Scientist: The target is a bacterial Cache 3/Cache 2 fusion domain-containing protein.

Target sequence: MASLKSKTEKLGAAKIEGEDMVVGKSVPALYFGTKKMNNNYAVVDEVKNEVSSTATLFVKSGEDFVRVATNVQKDDGSRAIGTVLDPQGKAVAAIRSDKSYYGEANILGKPYVTGYEPIRDLSGKVIGIYYVGYAKTQ

Starting binder: QVIDSEEEREFKEEARELLRQAREVLGPERARAFVRQYIESYFREEGRSYPDMERFVDEVLSQ

Predicted starting complex, target first:
């Protein structure tokens, strides 16, 4: 979590500015300073290289949170971008209550030990989610 | 500044459970660092001071 937050926060303040396409879906575009995070994997891959964690940036899109940058892989080895945070899960319930969630979660049917923290703009509004996690051994 | 004693006990139990889970996939130091991030987020969200956080971390990790 600290690595992910440090690498994004050094770029500038978080904001939503316009929309962008993620896997054929139009979603709000997340920026840190002048850097657009949608479809930009540099930060999440640097986090993996430093601390060997999975990492994701979610953007709030309506009532859902969409993975717009991630190193979590689907079974076919592709990035799980465009997928939503489980709307029935404990993590989204915590974020909707303006709180972080740390604990177990199933991600794409697999168990992880995870942390989720709100991304807030300068007004304090939750606009996205920081995620880090570690797959439990198969 | 001071949380309900029942709330504090529940949070400590959650943090210790997270520590057990994190130790299954991480070495001792990285699991400690991960649980510390959880505790830090809790204190930030509840508006509590740094000295209380260090006491919580020490109490959780003394198990």
């Amino acid at each position: 979590m600290a690595s992910l937050k440090s690498k994004t926060e050094k770029l500038g303040a978080a904001k939503i500015e316009g929309e962008d396409m993620v896997v054929g879906k139009s979603v709000p575009a997340l920026y840190f300073g002048t850097k657009k995070m949608n479809n930009n994997y540099a930060v999440v891959d640097e986090v993996k290289n430093e601390v060997s964690s999975t990492a994701t940036l979610f953007v709030k899109s309506g009532e859902d949170f969409v993975r717009v940058a991630t190193n979590v892989q689907k079974d076919d080895g592709s990035r799980a971008i465009g997928t939503v945070l489980d709307p029935q899960g404990k993590a989204v319930a915590a974020i909707r209550s303006d709180k972080s969630y740390y604990g177990e979660a199933n991600i794409l049917g697999k168990p992880y030990v995870t942390g989720y923290e709100p991304i807030r703009d300068l007004s304090g509004k939750v606009i996205g989610i920081y995620y880090v996690g570690y797959a439990k051994t198969q | 500044q001071v949380i309900d004693s029942e709330e504090e006990r529940e949070f400590k139990e959650e943090a210790r459970e997270l520590l057990r889970q994190a130790r299954e996939v991480l070495g001792p130091e990285r699991a400690r660092a991960f649980v510390r991030q959880y505790i830090e987020s809790y204190f930030r969200e509840e508006g509590r001071s740094y000295p209380d956080m260090e006491r919580f971390v020490d109490e959780v990790l003394s198990q």

All structures and binding outcomes here come from a prediction model, not from measurement.

The first trial changes the binder's L to Q at position 18 and E to A at position 45. What happens?

Colleague: L18, in helix 1, rests on target Y102. E45, in helix 2, lies against target K99 and S100, hydrogen-bonding to the serine's backbone and side chain. The pair is predicted to be severely damaging, and the model finds no reliable placement for the binder. Losing either the hydrophobic contact or the hydrogen bonds could be responsible.

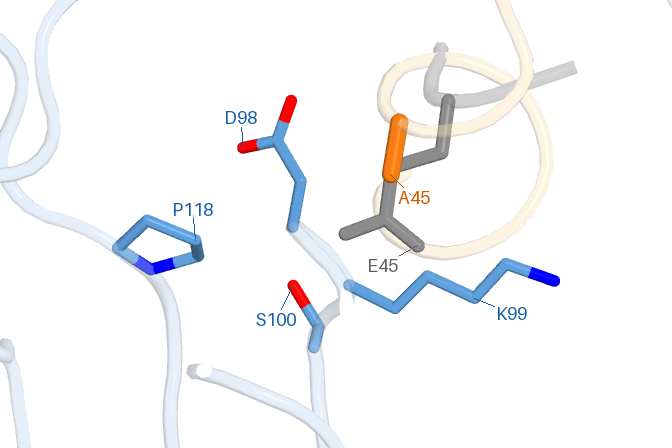
E to A at position 45, overlaid on the earlier pose, with the old side chain gray, the new one orange and target D98, K99, S100 and P118 blue. Only one of the repeated predictions is pictured each time, with dashes for its possible hydrogen bonds; the text follows the consensus of the predictions, so the two can differ.

Scientist: What about Y to I at position 38?

Colleague: Y38, in helix 2, also leans on target Y102. Predicted binding is far weaker, with no dependable pose. A branched aliphatic side chain may be a poor replacement for a flat ring beside that tyrosine.

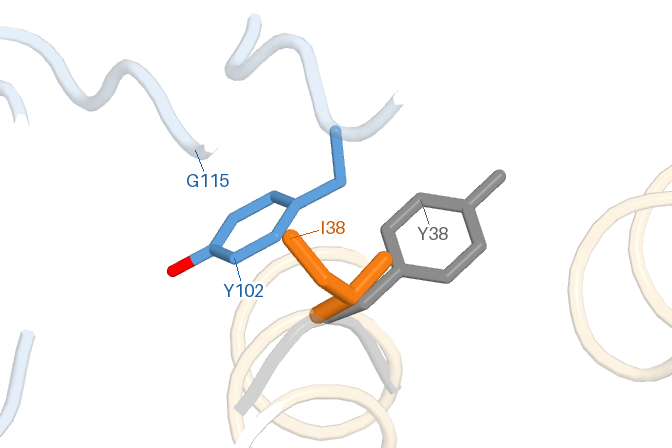
Y to I at position 38, overlaid on the earlier pose, near target Y102 and G115.

Scientist: And Q to V at position 37?

Colleague: Q37, in helix 2, touches target M1 and Y102 and hydrogen-bonds to the M1 backbone. Valine is predicted to be deleterious. It keeps only the Y102 contact, although binder S41 gains a hydrogen bond to target S100. Valine probably lacks the reach and polar tip to engage the target's N-terminus.

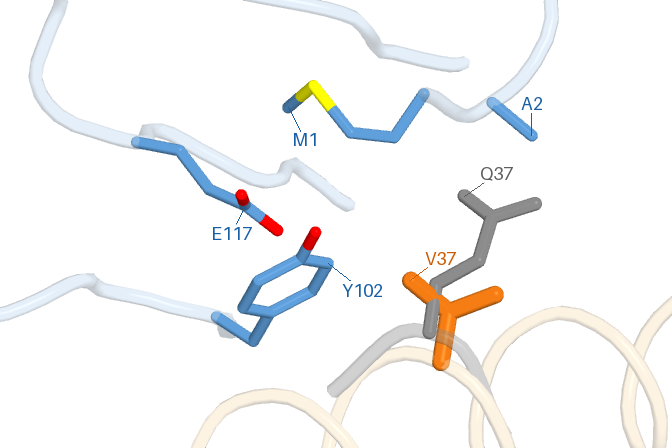
Q to V at position 37, with target M1, A2 and Y102.

Scientist: What does Q to F at position 21 do?

Colleague: Q21, in helix 1, sits against target E104. The variant is less likely to bind, by the model. The ring keeps E104 and reaches target V113, as does binder V25, while binder S41 bonds to target S100. However, binder R30 loses its hydrogen bond to the target V51 backbone, so the bulk may shift the binder.

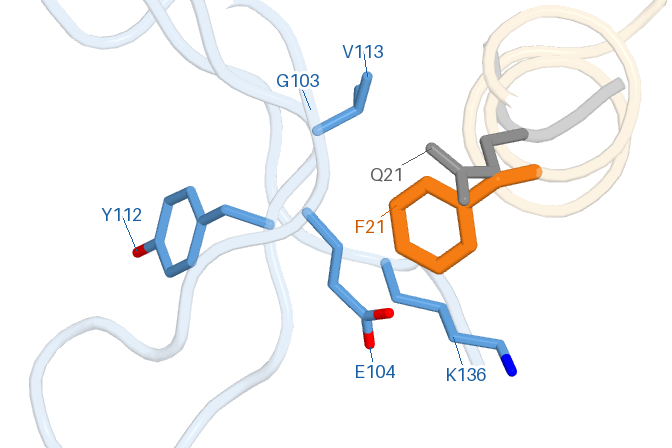
Q to F at position 21, with target E104 and V113.

Scientist: Suppose we pair L to F at position 26 with E to I at position 45?

Colleague: L26, in the loop between helices 1 and 2, contacts target Y134, and E45 bonds to target S100. Predicted binding is much weaker, and no clear pose emerges. Isoleucine cannot make those side-chain hydrogen bonds and phenylalanine may crowd the loop, but their effects are not separated.

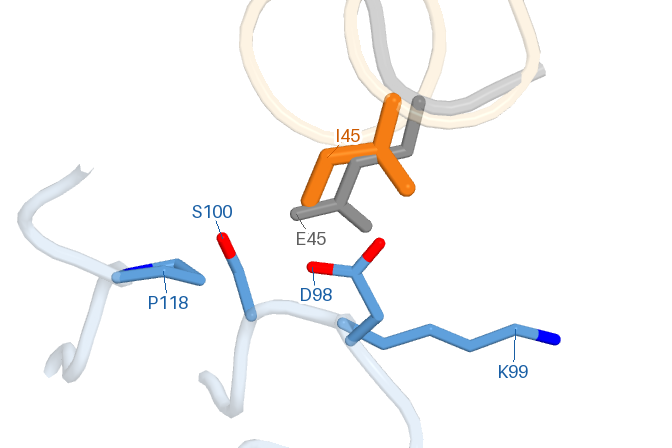
E to I at position 45, overlaid on the earlier pose, near target K99 and S100.

Scientist: How about R to W at position 30 with E to Y at position 46?

Colleague: Both are in helix 2, where R30 bonds to the target V51 backbone and E46 only grazes target K99. This is predicted to be highly deleterious, leaving the binder's placement uncertain. Either rigid ring might fit poorly where a flexible, charged side chain sat.

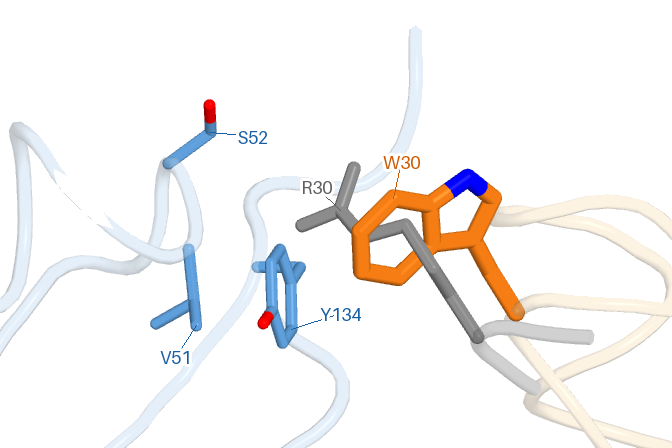
R to W at position 30, with target V51, S52 and Y134.

Scientist: And V to D at position 25 with Y to V at position 38?

Colleague: V25, in helix 1, touches target Y134 and K136, while Y38 meets target Y102. By the model, the variant is far less likely to bind and has no trustworthy pose. Losing the ring at 38 may hurt again, and burying a charge at 25 could add to the cost.

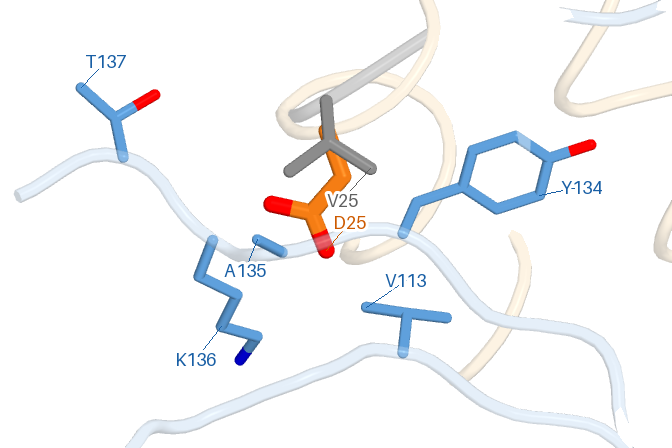
V to D at position 25, overlaid on the earlier pose, near target V113, Y134 and K136.

Scientist: What comes of R to K at position 30 with E to Y at position 45?

Colleague: The original residues hydrogen-bond to target V51 and S100, respectively. The combination is predicted to be very damaging, with no settled arrangement. Lysine keeps the charge but not arginine's bonding geometry, and tyrosine removes the carboxylate, so either attachment may suffer.

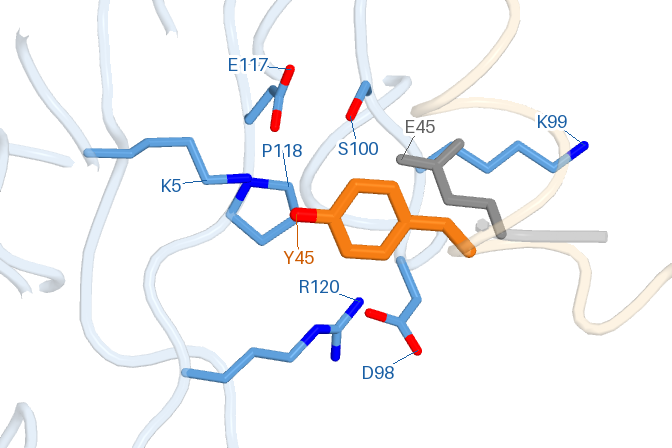
E to Y at position 45, with target K99, S100 and R120.

Scientist: Next is Q to L at position 21 with Q to E at position 37.

Colleague: Q21 touches target E104, and Q37 meets target Y102 and M1, bonding to the latter's backbone. The pair is predicted to be advantageous and gives us a new working design. L21 keeps E104, and binder V25 gains target V113. E37 still touches M1 and Y102 and bonds to the target A2 backbone. Leucine may improve packing, and a carboxylate may suit exposed amides at the start of a target helix, but neither can be credited alone.

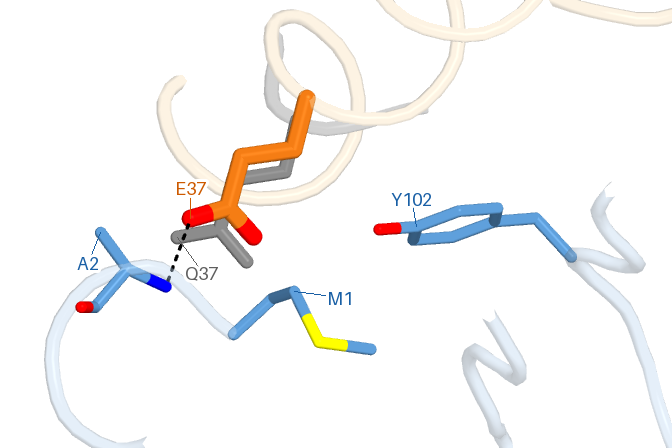
Q to E at position 37, with target M1, A2 and Y102.

Scientist: On that design, what does E to D at position 45 do?

Colleague: E45 lies against target K99 and S100, bonding to the serine. The substitution is predicted to be neutral and is not kept. Aspartate loses the packing against S100 but retains the hydrogen bonds and the K99 contact, which seems sufficient here.

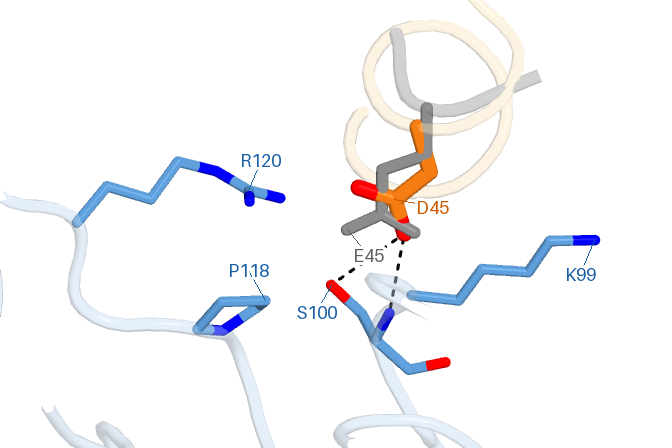
E to D at position 45, with target K99, S100 and R120.

Scientist: What about R to M at position 30 with E to V at position 37?

Colleague: R30 and E37 bond to the target backbone at V51 and A2. Predicted binding is far weaker. M30 merely touches V51, and V37 touches only target M1. Binder L21 gains target V113 and binder S41 bonds to target S100, but these apparently cannot make up for the lost backbone bonds.

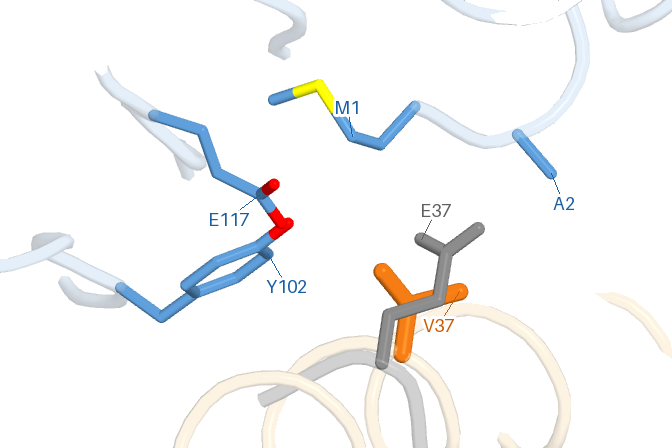
E to V at position 37, with target M1, A2 and Y102.

Scientist: And A to Y at position 22 with E to L at position 37?

Colleague: A22, in helix 1, just brushes target V113, while E37 engages target M1, A2 and Y102. This trial is predicted to be strongly deleterious, and the model cannot place the binder with confidence. Tyrosine may be too large for the space, and leucine has no polar tip.

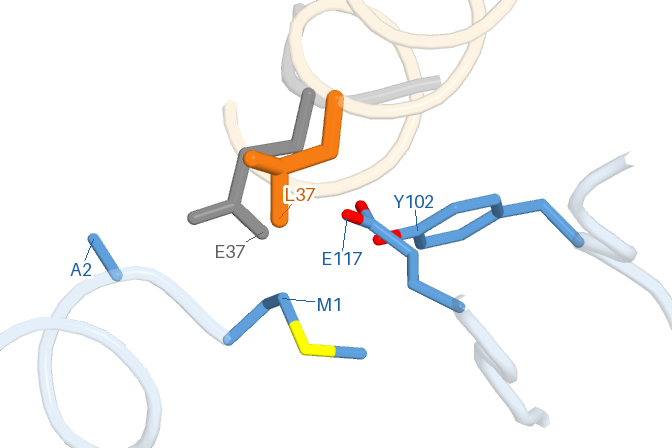
E to L at position 37, with target M1, A2 and Y102.

Scientist: How do L to Y at position 26 and E to Y at position 46 fare?

Colleague: L26 contacts target Y134, and in the working design E46 forms a salt bridge with target K99. The variant is much less likely to bind, by the model, and its pose is unresolved. Rings may be too bulky at either site, though neither is tested alone.

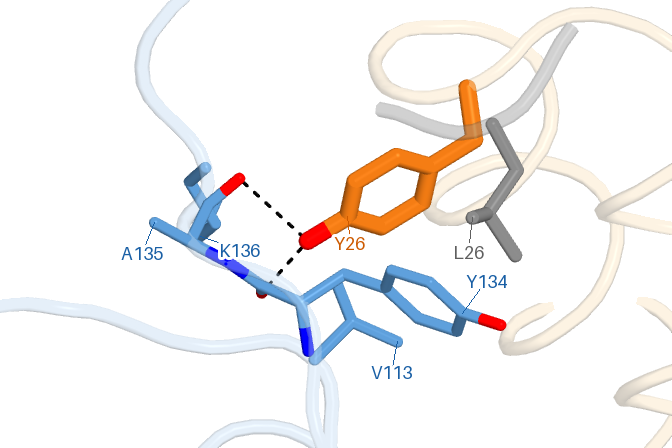
L to Y at position 26, with target V113, Y134 and K136.

Scientist: What about E to G at position 46?

Colleague: That removes the side chain paired with target K99. It is predicted to be beneficial and joins the working design. G46 makes no lasting contact with the target, so the contacts do not explain the gain.

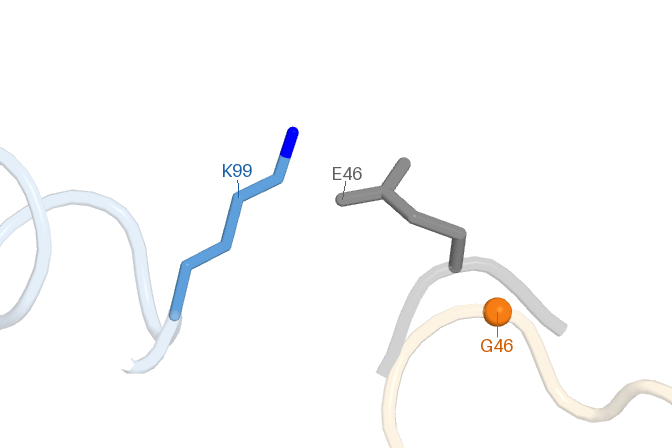
E to G at position 46, with target K99.

Scientist: With G46 in place, what does E to D at position 45 do?

Colleague: E45 still touches target K99 and bonds to target S100. This time predicted binding is weaker. D45 keeps the hydrogen bonds and adds a salt bridge to target R120, but no longer nestles against K99 or S100. Since the same substitution is neutral beside binder E46, its effect seems to depend on its neighbor.

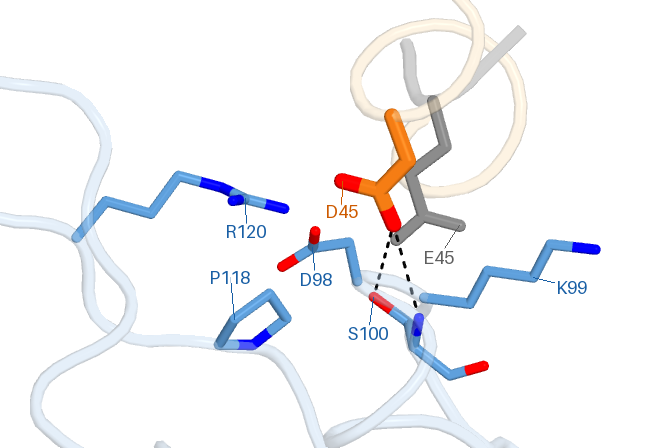
E to D at position 45, with target K99, S100 and R120.

Scientist: And E to Q at position 45?

Colleague: Starting from those same glutamate contacts, the substitution is predicted to be damaging. Q45 keeps target K99 and the bond to the S100 side chain but loses the backbone bond. Binder S41 gains a bond to S100, while binder R44 loses its salt bridge to target E117. An amide may hold this target loop less well than a carboxylate.

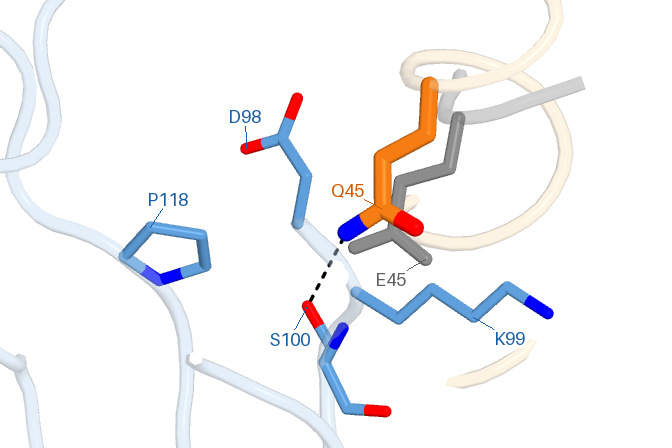
E to Q at position 45, with target K99 and S100.

Scientist: What if L to F at position 18 accompanies E to D at position 45?

Colleague: L18 touches only target Y102, and E45 holds target K99 and S100. Predicted binding is stronger, and both enter the working design. F18 spreads across target Y102, G103 and V113, while D45 keeps the S100 hydrogen bonds. Binder L21 gains target V113, binder F34 gains target V132, and binder E24 forms a salt bridge with target K136. Because D45 alone is unfavorable in this background, phenylalanine likely drives the gain, perhaps by covering more of the target's sheet.

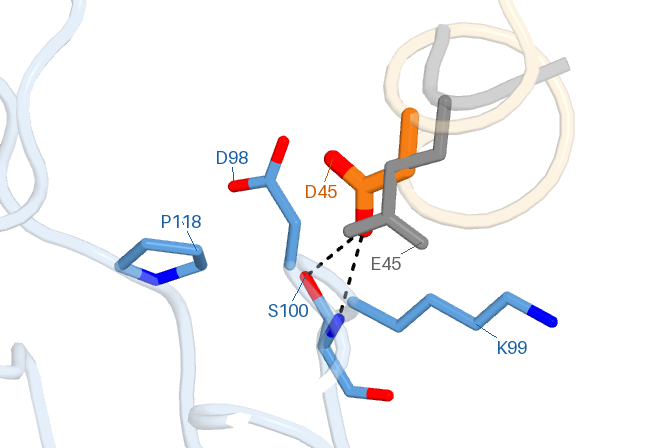
E to D at position 45, with target D98, K99, S100 and P118.

Scientist: How about Y to Q at position 38 with S to A at position 41?

Colleague: Both helix 2 residues rest against target Y102. By the model, this variant is less likely to bind. Q38 keeps that contact, but A41 only skims target S100, Y102 and E117. Losing the ring is a plausible cause, though it is not isolated.

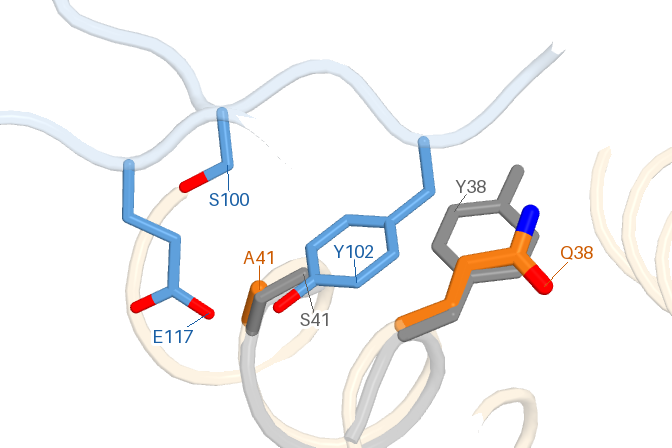
Y to Q at position 38 and S to A at position 41, with target S100, Y102 and E117.

Scientist: And R to Q at position 30 with S to A at position 41?

Colleague: R30 bonds to the target V51 backbone, and S41 touches target Y102. The pair is predicted to be tolerated, with essentially no change, and is not kept. Q30 and A41 preserve those contacts, suggesting that position 30 needs a suitable hydrogen bond more than a charge.

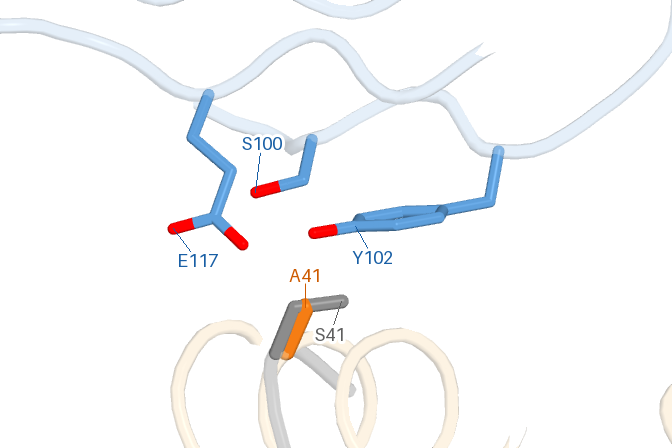
S to A at position 41, with target S100, Y102 and E117.

Scientist: Which design is best overall?

Colleague: The working design with F18, L21, E37, D45 and G46. Its predicted binding is far stronger than the starting binder's, and its interface is modelled with confidence.

Final binder: QVIDSEEEREFKEEAREFLRLAREVLGPERARAFVREYIESYFRDGGRSYPDMERFVDEVLSQ

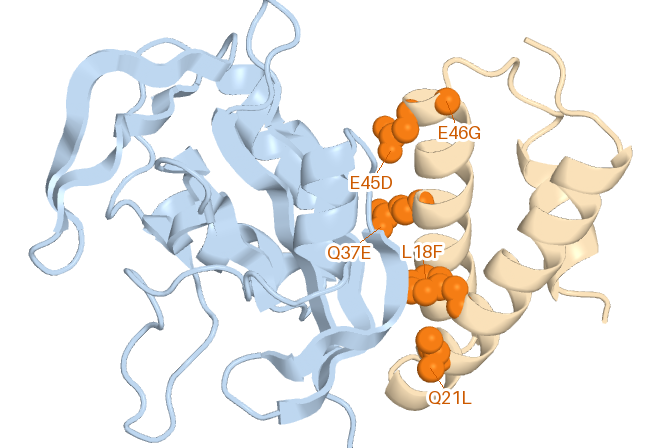
The final complex, with the target pale blue, the binder pale orange and side chains that differ from the start as orange spheres.

Scientist: So what does this target want from a binder?

Colleague: The predictions favor hydrophobic coverage of the target strands bearing Y102, V113 and Y134. Binder F34, never varied here, spans that patch, supported by rings at 18 and 38 and aliphatic side chains at 21, 25 and 26. Small serine or alanine appears to fit at 41.

Around the patch, they favor hydrogen bonds to the target backbone: arginine or glutamine at binder position 30 for target V51, glutamate at 37 for target M1 and A2, and a carboxylate at 45 for target S100. Binder E24 and R44 add salt bridges to target K136 and E117, yet glycine is preferred to a salt-bridging glutamate at 46, so more contacts do not always mean a better design.

The predictions argue against removing the ring at 38, putting phenylalanine at 21, making 37 hydrophobic or removing the charge at 45. Rings at 22, 26, 30 and 46 and aspartate at 25 also look unfavorable, though that evidence comes only from paired substitutions.